The target was an FHA domain-containing protein from Gemmata.

Target sequence: MNDLEQHAVHQTIPATDPADHQPTAPAVPAVKPKLVVLRGMRIGAEYPVYEGRNVIGRFADKPVDIDLVSQESVEQIWCSRQHAVLVLDDGNVQIEDLNSLNGTWLNGVRVRAGQPRPVKPGDVVQIGTVQMRLMLV

Starting nanobody, numbered sequentially along its chain: QVQLQESGGGLVQPGGSLRLSCIASGRTSGILFTGWFRQVPGKERTFVSGIQFNQDLLYYVNSVKGRFTISRDRAKNTVYLQMNSLKPEDTAVYYCAAFLRSSNTYYWGQGTQVTVSS

Modelled complex:
């Protein structure tokens, strides 16, 4: 069995959030959507959410946009390779399960394939055993 | 519209070293992941090592862990595969592949031959 072996090298990838001080005139704040880990092996980890489709899962023969390899031990893998997709469309976020083995939940309610659900800021998505909060700041 | 150019292959003795380079050009800003695959004639292409740029994750198959090191020079749009302690089993054509989010697919280089023989 030749499983992928992760070796993380620290590389700073800027995540800029300029919303902590506003100028004198109202302007649309630069919002950087992200998932913030509430339950997993690296609590507080942040995953940027980009416009369009963001596949959540783990690497096999191709990458996913949000790879949860750091959130699970090698002995306890609950996240499917193609687990769920988070779609960001001009500020509107939806989540859909991709026929995962161990399920996708939104605020404790099961999300099924073919049944995308809107996700509001502050909502908690669960991917297998990993829980993350959507933040739009 | 991404073009990849591999280099650094060649013939080496067992235990030797090679450094492969993959230079990306064209629309490179959308590359999520760049990696190396290898192919022995008559067999399917298999993953070797890769780097996911947005999370700084490095991947290695077990057979190369500890012997191969993947790295990136962002300024040169280049990904390197340092291959040490080479074995005859490492003999293959090595392909660089870049994965773009927008197309959800790999773009491939032309391949570079690595031959490990005494």
């Amino acid at each position: 069995m030749n499983d992928l072996e992760q070796h993380a090298v620290h590389q700073t990838i800027p995540a800029t959030d300029p919303a902590d001080h506003q100028p004198t005139a109202p302007a649309v704040p630069a919002v950087k959507p992200k998932l913030v880990v509430l339950r997993g092996m690296r609590i507080g980890a942040e995953y940027p959410v980009y416009e369009g489709r963001n596949v959540i899962g783990r690497f096999a023969d191709k990458p996913v946009d949000i790879d949860l390899v750091s959130q699970e031990s090698v002995e306890q893998i609950w996240c499917s390779r193609q687990h769920a997709v988070l779609v960001l469309d001009d500020g509107n976020v939806q989540i859909e399960d991709l026929n995962s083995l161990n399920g996708t939940w939104l605020n404790g309610v099961r999300v099924r394939a073919g049944q995308p659900r809107p996700v509001k800021p502050g909502d908690v998505v669960q991917i297998g055993t990993v829980q993350m909060r959507l933040m739009l700041v | 519209q991404v073009q990849l150019q591999e280099s650094g292959g060649g013939l080496v003795q067992p235990g030797g070293s090679l450094r492969l380079s993959c230079i990306a050009s064209g629309r490179t800003s959308g590359i999520l992941f760049t990696g190396w695959f290898r192919q022995v004639p008559g067999k399917e292409r298999t993953f070797v090592s890769g780097i996911q740029f947005n999370q700084d994750l490095l991947y290695y198959v077990n057979s190369v862990k500890g012997r191969f090191t993947i790295s990136r020079d962002r300024a040169k749009n280049t990904v390197y595969l340092q291959m040490n302690s080479l074995k005859p089993e490492d003999t293959a054509v090595y392909y660089c592949a870049a994965f773009l989010r927008s197309s959800n697919t790999y773009y491939w280089g032309q391949g570079t031959q690595v031959t490990v023989s005494s």

All structures and binding changes described here were computed by a predictive model rather than measured.

The first candidate carried Y106W, and its predicted binding was enhanced. In CDR3, Tyr106 had lain against target Lys62 and hydrogen-bonded to the backbone of target Asp61. Trp106 gave up that bond but covered both Lys62 and Pro63, suggesting that a broader ring over the proline was worth more than the hydroxyl. This candidate became the parent.

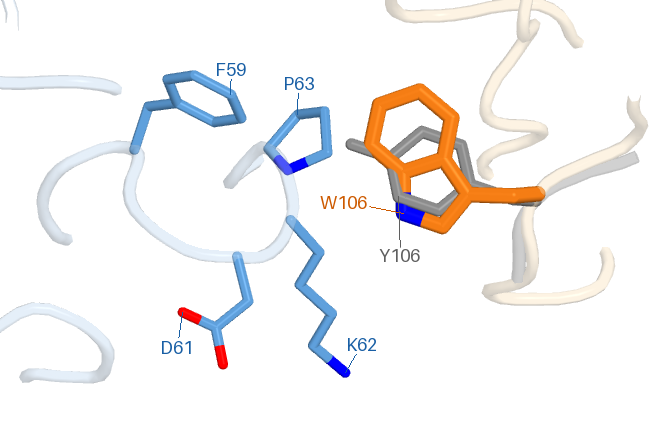
Y106W beside target Asp61, Lys62 and Pro63, with the old side chain gray, the new one orange and target residues blue. In every panel, a dashed line is a polar contact in that particular model; some don't hold up in repeat predictions, and the text doesn't count them.

In CDR2, D56N kept modelled binding about level. Asp56 had only grazed target Val9, His10 and Gln11, and Asn56 found no lasting partner as the pose shifted. The charge at this peripheral site apparently mattered little, and the parent was retained.

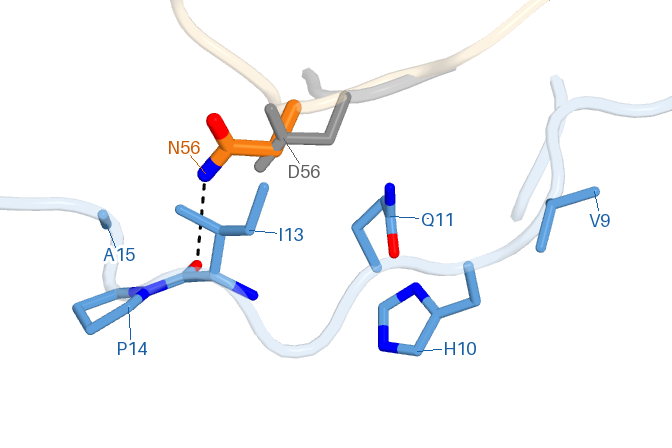
D56N near target Val9, His10 and Gln11.

When F33W+L57S was made, binding was predicted to be far poorer. Trp33 in CDR1 met target Phe59 and Pro63, as Phe33 had. In CDR2, Leu57 had rested against target Asp67 and Val69, whereas Ser57 hydrogen-bonded to target His10 in an altered pose. Losing the leucine's bulk was a plausible cause, although the pair did not separate the two effects. Neither substitution was kept.

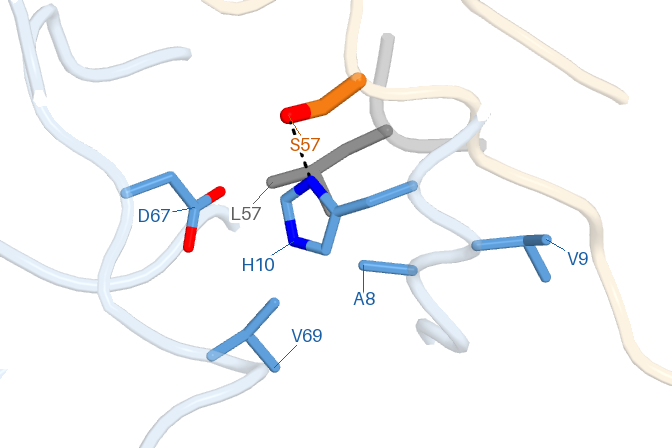
L57S with target His10, Asp67 and Val69.

F99Y seemed to leave predicted affinity intact. Either ring at this CDR3 position lay against target Lys62 and Pro63, although the pose moved and binder Leu32 lost touch with Pro63. The added hydroxyl offered no evident advantage, so Phe99 stayed.

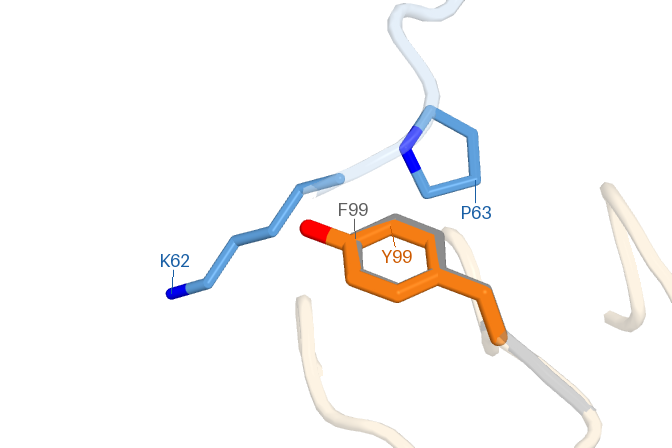
F99Y beside target Lys62 and Pro63, with the old binder laid onto the new pose.

The L58S+W106S candidate was expected to bind more weakly than the parent. Leu58 in CDR2 had leaned on target Val9, which Ser58 merely brushed, and Ser106 lost the tryptophan's contacts with target Lys62 and Pro63. Binder Phe99 also parted from Lys62, and binder Arg101 lost its bond to the backbone of target Arg53. Both serines removed nonpolar surface, so either could have contributed, and the pair was dropped.

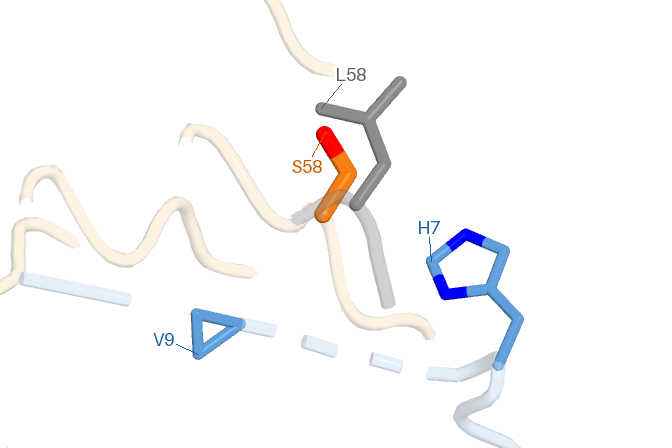
L58S near target His7 and Val9.

The next candidate carried N54I+D56N, and its computed binding was enhanced. Asn54 in CDR2 had hydrogen-bonded to the backbone of target Asp65, whereas Ile54 nestled against target Pro48, Tyr50 and Asp65. Binder Gln52 now bonded to that backbone, and binder Leu32 reached target Val64 and Asp65, though Leu57 left target Val69. Asn56 stayed at the fringe. Since D56N alone had changed little, the gain probably came from setting a hydrophobic side chain beside the proline and tyrosine rings. Both substitutions were carried forward.

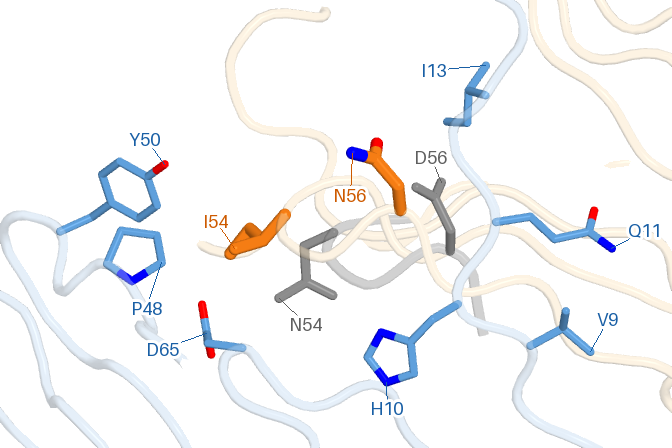
N54I+D56N with target Val9, Gln11, Pro48, Tyr50 and Asp65.

In CDR3, F99L+N104G lowered predicted binding. Leu99 retained target Pro63 but not Lys62, and Gly104 lacked the hydrogen bond that Asn104 had made to the same lysine. In the changed pose, binder Leu32 also withdrew from target Pro63 and Val64. A looser hold on this loop may explain the decline, but neither substitution could be singled out. The parent stood.

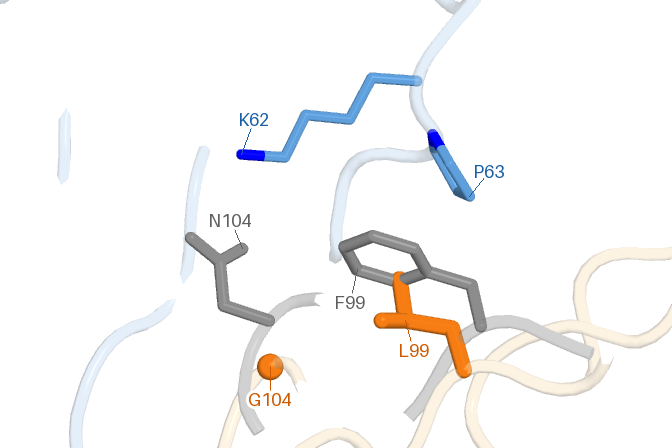
F99L+N104G beside target Lys62 and Pro63.

With F33I+N56S, binding was predicted to be poorer. Ile33 still met target Phe59 and Pro63, while Ser56 skimmed target Ala15 and Asp20 instead of Val9 and Gln11. The binder moved, gaining a salt bridge from its Arg72 to target Asp20 but losing the contacts of Leu32 with target Val64 and Phe99 with target Lys62. A flat ring may suit position 33 better than a branched chain, though that change was not isolated. The pair was set aside.

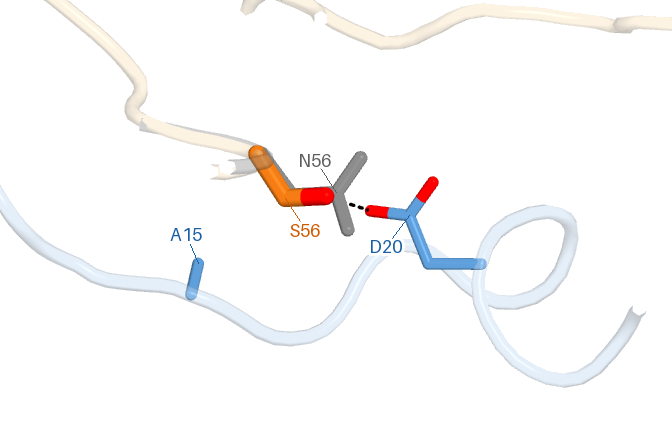
N56S near target Ala15 and Asp20, with the old binder laid onto the new pose.

N104R appeared to enhance affinity in the model. Where Asn104 had hydrogen-bonded to target Lys62, Arg104 lay along target Val55 and formed a salt bridge with target Asp65. The pose adjusted, and binder Arg101 gained a hydrogen bond to target Asn54. Arginine probably suited the site because it offers both a long aliphatic stem and a positive tip. This candidate became the parent.

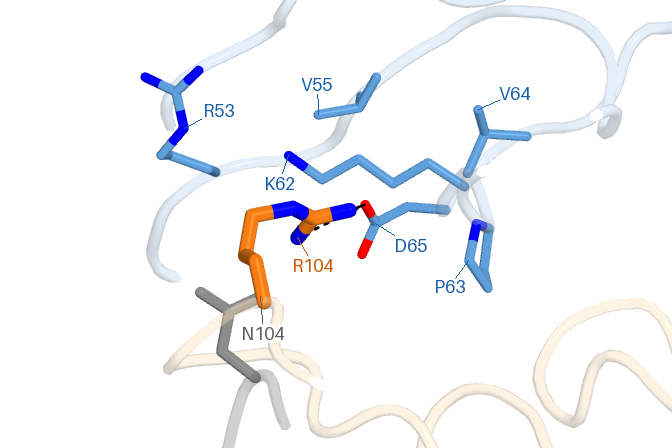
N104R with target Val55, Lys62 and Asp65.

The L57V+Y59N candidate was expected to bind far more weakly than the parent. Val57 lost the leucine's contact with target Asp67. Binder Tyr59, in CDR2, had pressed against target Phe59 and hydrogen-bonded to Asp67, but Asn59 scarcely reached the ring and made no such bond. The pose changed, and binder Ile54 separated from target Tyr50. Either shortened side chain could have been responsible, and neither was adopted.

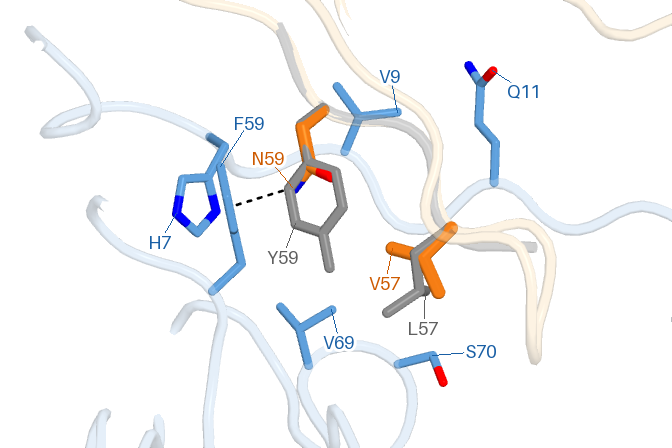
L57V+Y59N near target Phe59, Val69 and Ser70, with the old binder laid onto the new pose.

Another candidate carried L57V alone, and its predicted binding was greatly diminished. Valine again failed to reach target Asp67 and only grazed Val69. As the binder shifted, its Gln55 lost both its packing and its backbone hydrogen bond with Asp67. This seemingly conservative substitution thus sufficed for a large loss, perhaps because leucine's extra reach helped seat CDR2. Leu57 was retained.

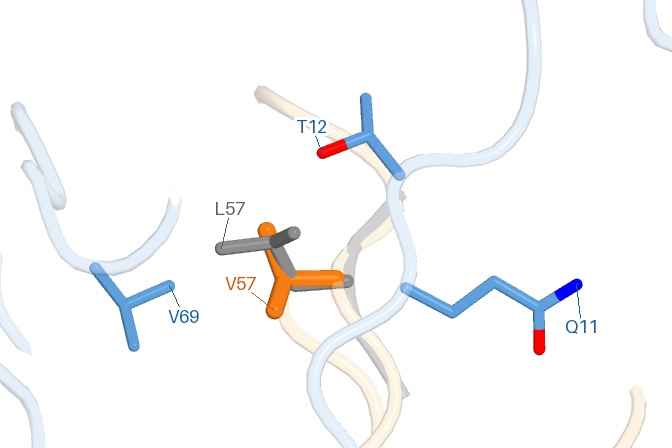
L57V near target Gln11, Thr12 and Val69, with the old binder laid onto the new pose.

Y59F held computed binding roughly constant. The binder's new phenylalanine still lay against target Phe59 but could not hydrogen-bond to target Asp67. The ring therefore appeared to be the useful part of the tyrosine, and the hydroxyl dispensable. The parent kept Tyr59.

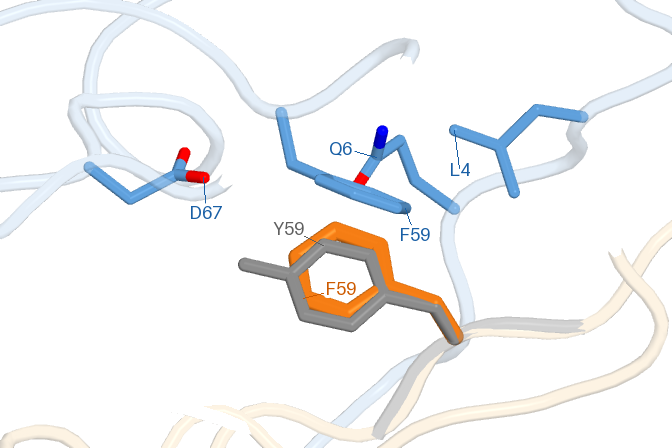
Y59F beside target Phe59 and Asp67, with the old binder laid onto the new pose.

When L58M+Y59D was made, binding was predicted to be much poorer. In this parent, Leu58 had no consistent partner, while Tyr59 engaged target Phe59 and Asp67. The candidate could not be placed reliably on the target, so no new contacts were available to explain the result. Replacing a ring with a negative charge near Asp67 was a reasonable but unproven cause. The pair was discarded.

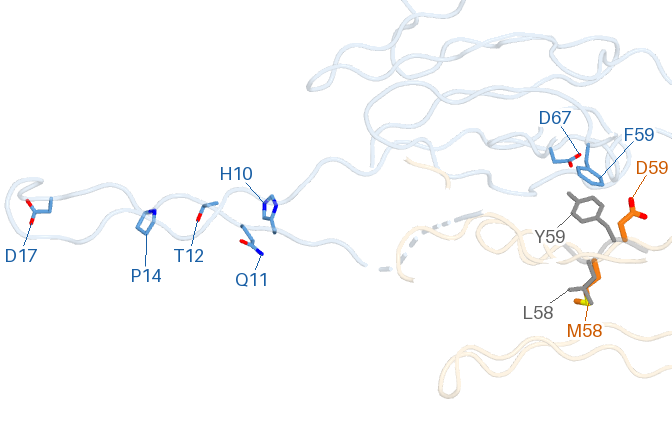
L58M+Y59D with target His10, Gln11, Phe59 and Asp67.

R101N seemed to diminish modelled affinity sharply. Arg101 in CDR3 had rested on target Tyr50, hydrogen-bonded to target Asn54 and the backbones of Glu51 and Arg53, and formed a salt bridge with Asp65. In a shifted pose, Asn101 made only a hydrogen bond to Asp65. The short, neutral amide presumably could not span the same network, and Arg101 stayed.

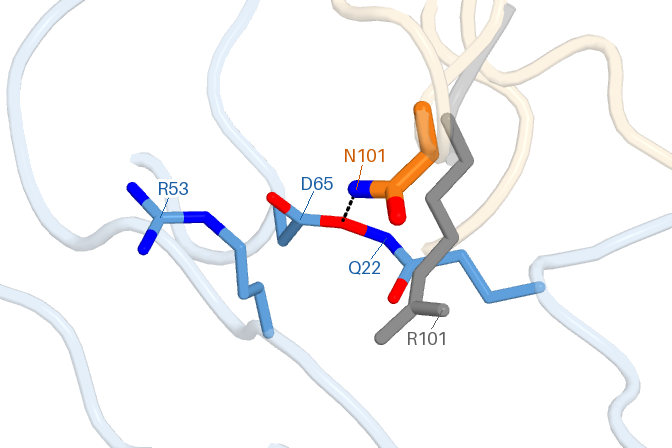
R101N near target Arg53 and Asp65, with the old binder laid onto the new pose.

The L58F+R104L candidate was expected to bind much more weakly than the parent. Phe58 made only glancing contact with target residues His10 to Ile13, from a position that had been unengaged. Leu104 lost both the salt bridge to target Asp65 and the contact with target Val55. Removing the arginine was the likelier cause, given the earlier gain from N104R, but a contribution from Phe58 could not be excluded. Neither was kept.

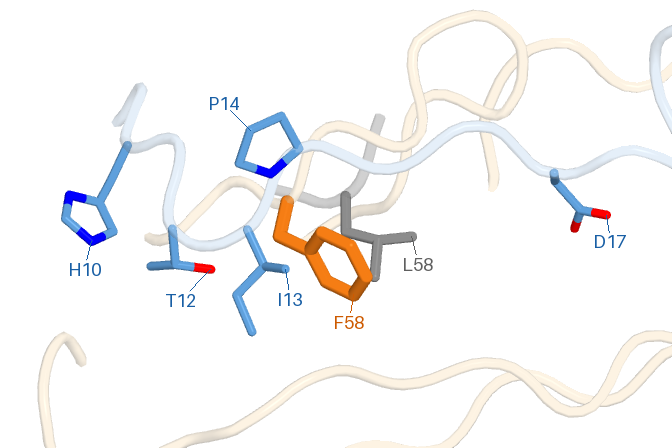
L58F near target His10, Thr12 and Ile13.

The best design overall was therefore N54I+D56N+N104R+Y106W. It was predicted to bind far better than the starting nanobody, and its interface was modelled with confidence.

Final sequence: QVQLQESGGGLVQPGGSLRLSCIASGRTSGILFTGWFRQVPGKERTFVSGIQFIQNLLYYVNSVKGRFTISRDRAKNTVYLQMNSLKPEDTAVYYCAAFLRSSRTWYWGQGTQVTVSS

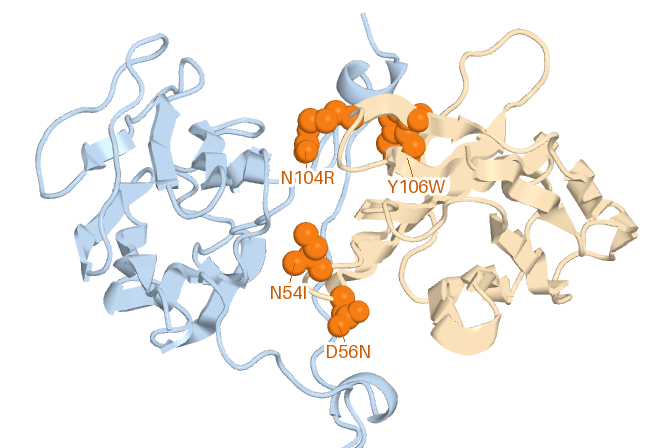
The final complex, with the target pale blue, the binder pale orange and the side chains that differ from the start as orange spheres.

The predictions favor a binder that combines nonpolar cover of this target's loops with positive charge around its Asp65. Arginines at binder positions 101 and 104 supply that charge and also reach target Tyr50 and Val55, respectively. A hydrophobic residue such as isoleucine is favored at binder position 54, beside target Pro48 and Tyr50, and leucine at 57, against target Asp67. Aromatic side chains at binder positions 33, 59, 99 and 106 cover target Phe59, Lys62 and Pro63, with tryptophan preferred at 106 and either phenylalanine or tyrosine accepted at 59 and 99. Binder Gln52 and Gln55 add hydrogen bonds to the target backbone, although neither was varied, while position 56 appears peripheral.

The predictions most clearly disfavor shortening binder Leu57 or Arg101. On the less direct evidence of paired substitutions, they also argue against removing the charge at 104 or exchanging the interface rings for smaller, nonaromatic side chains.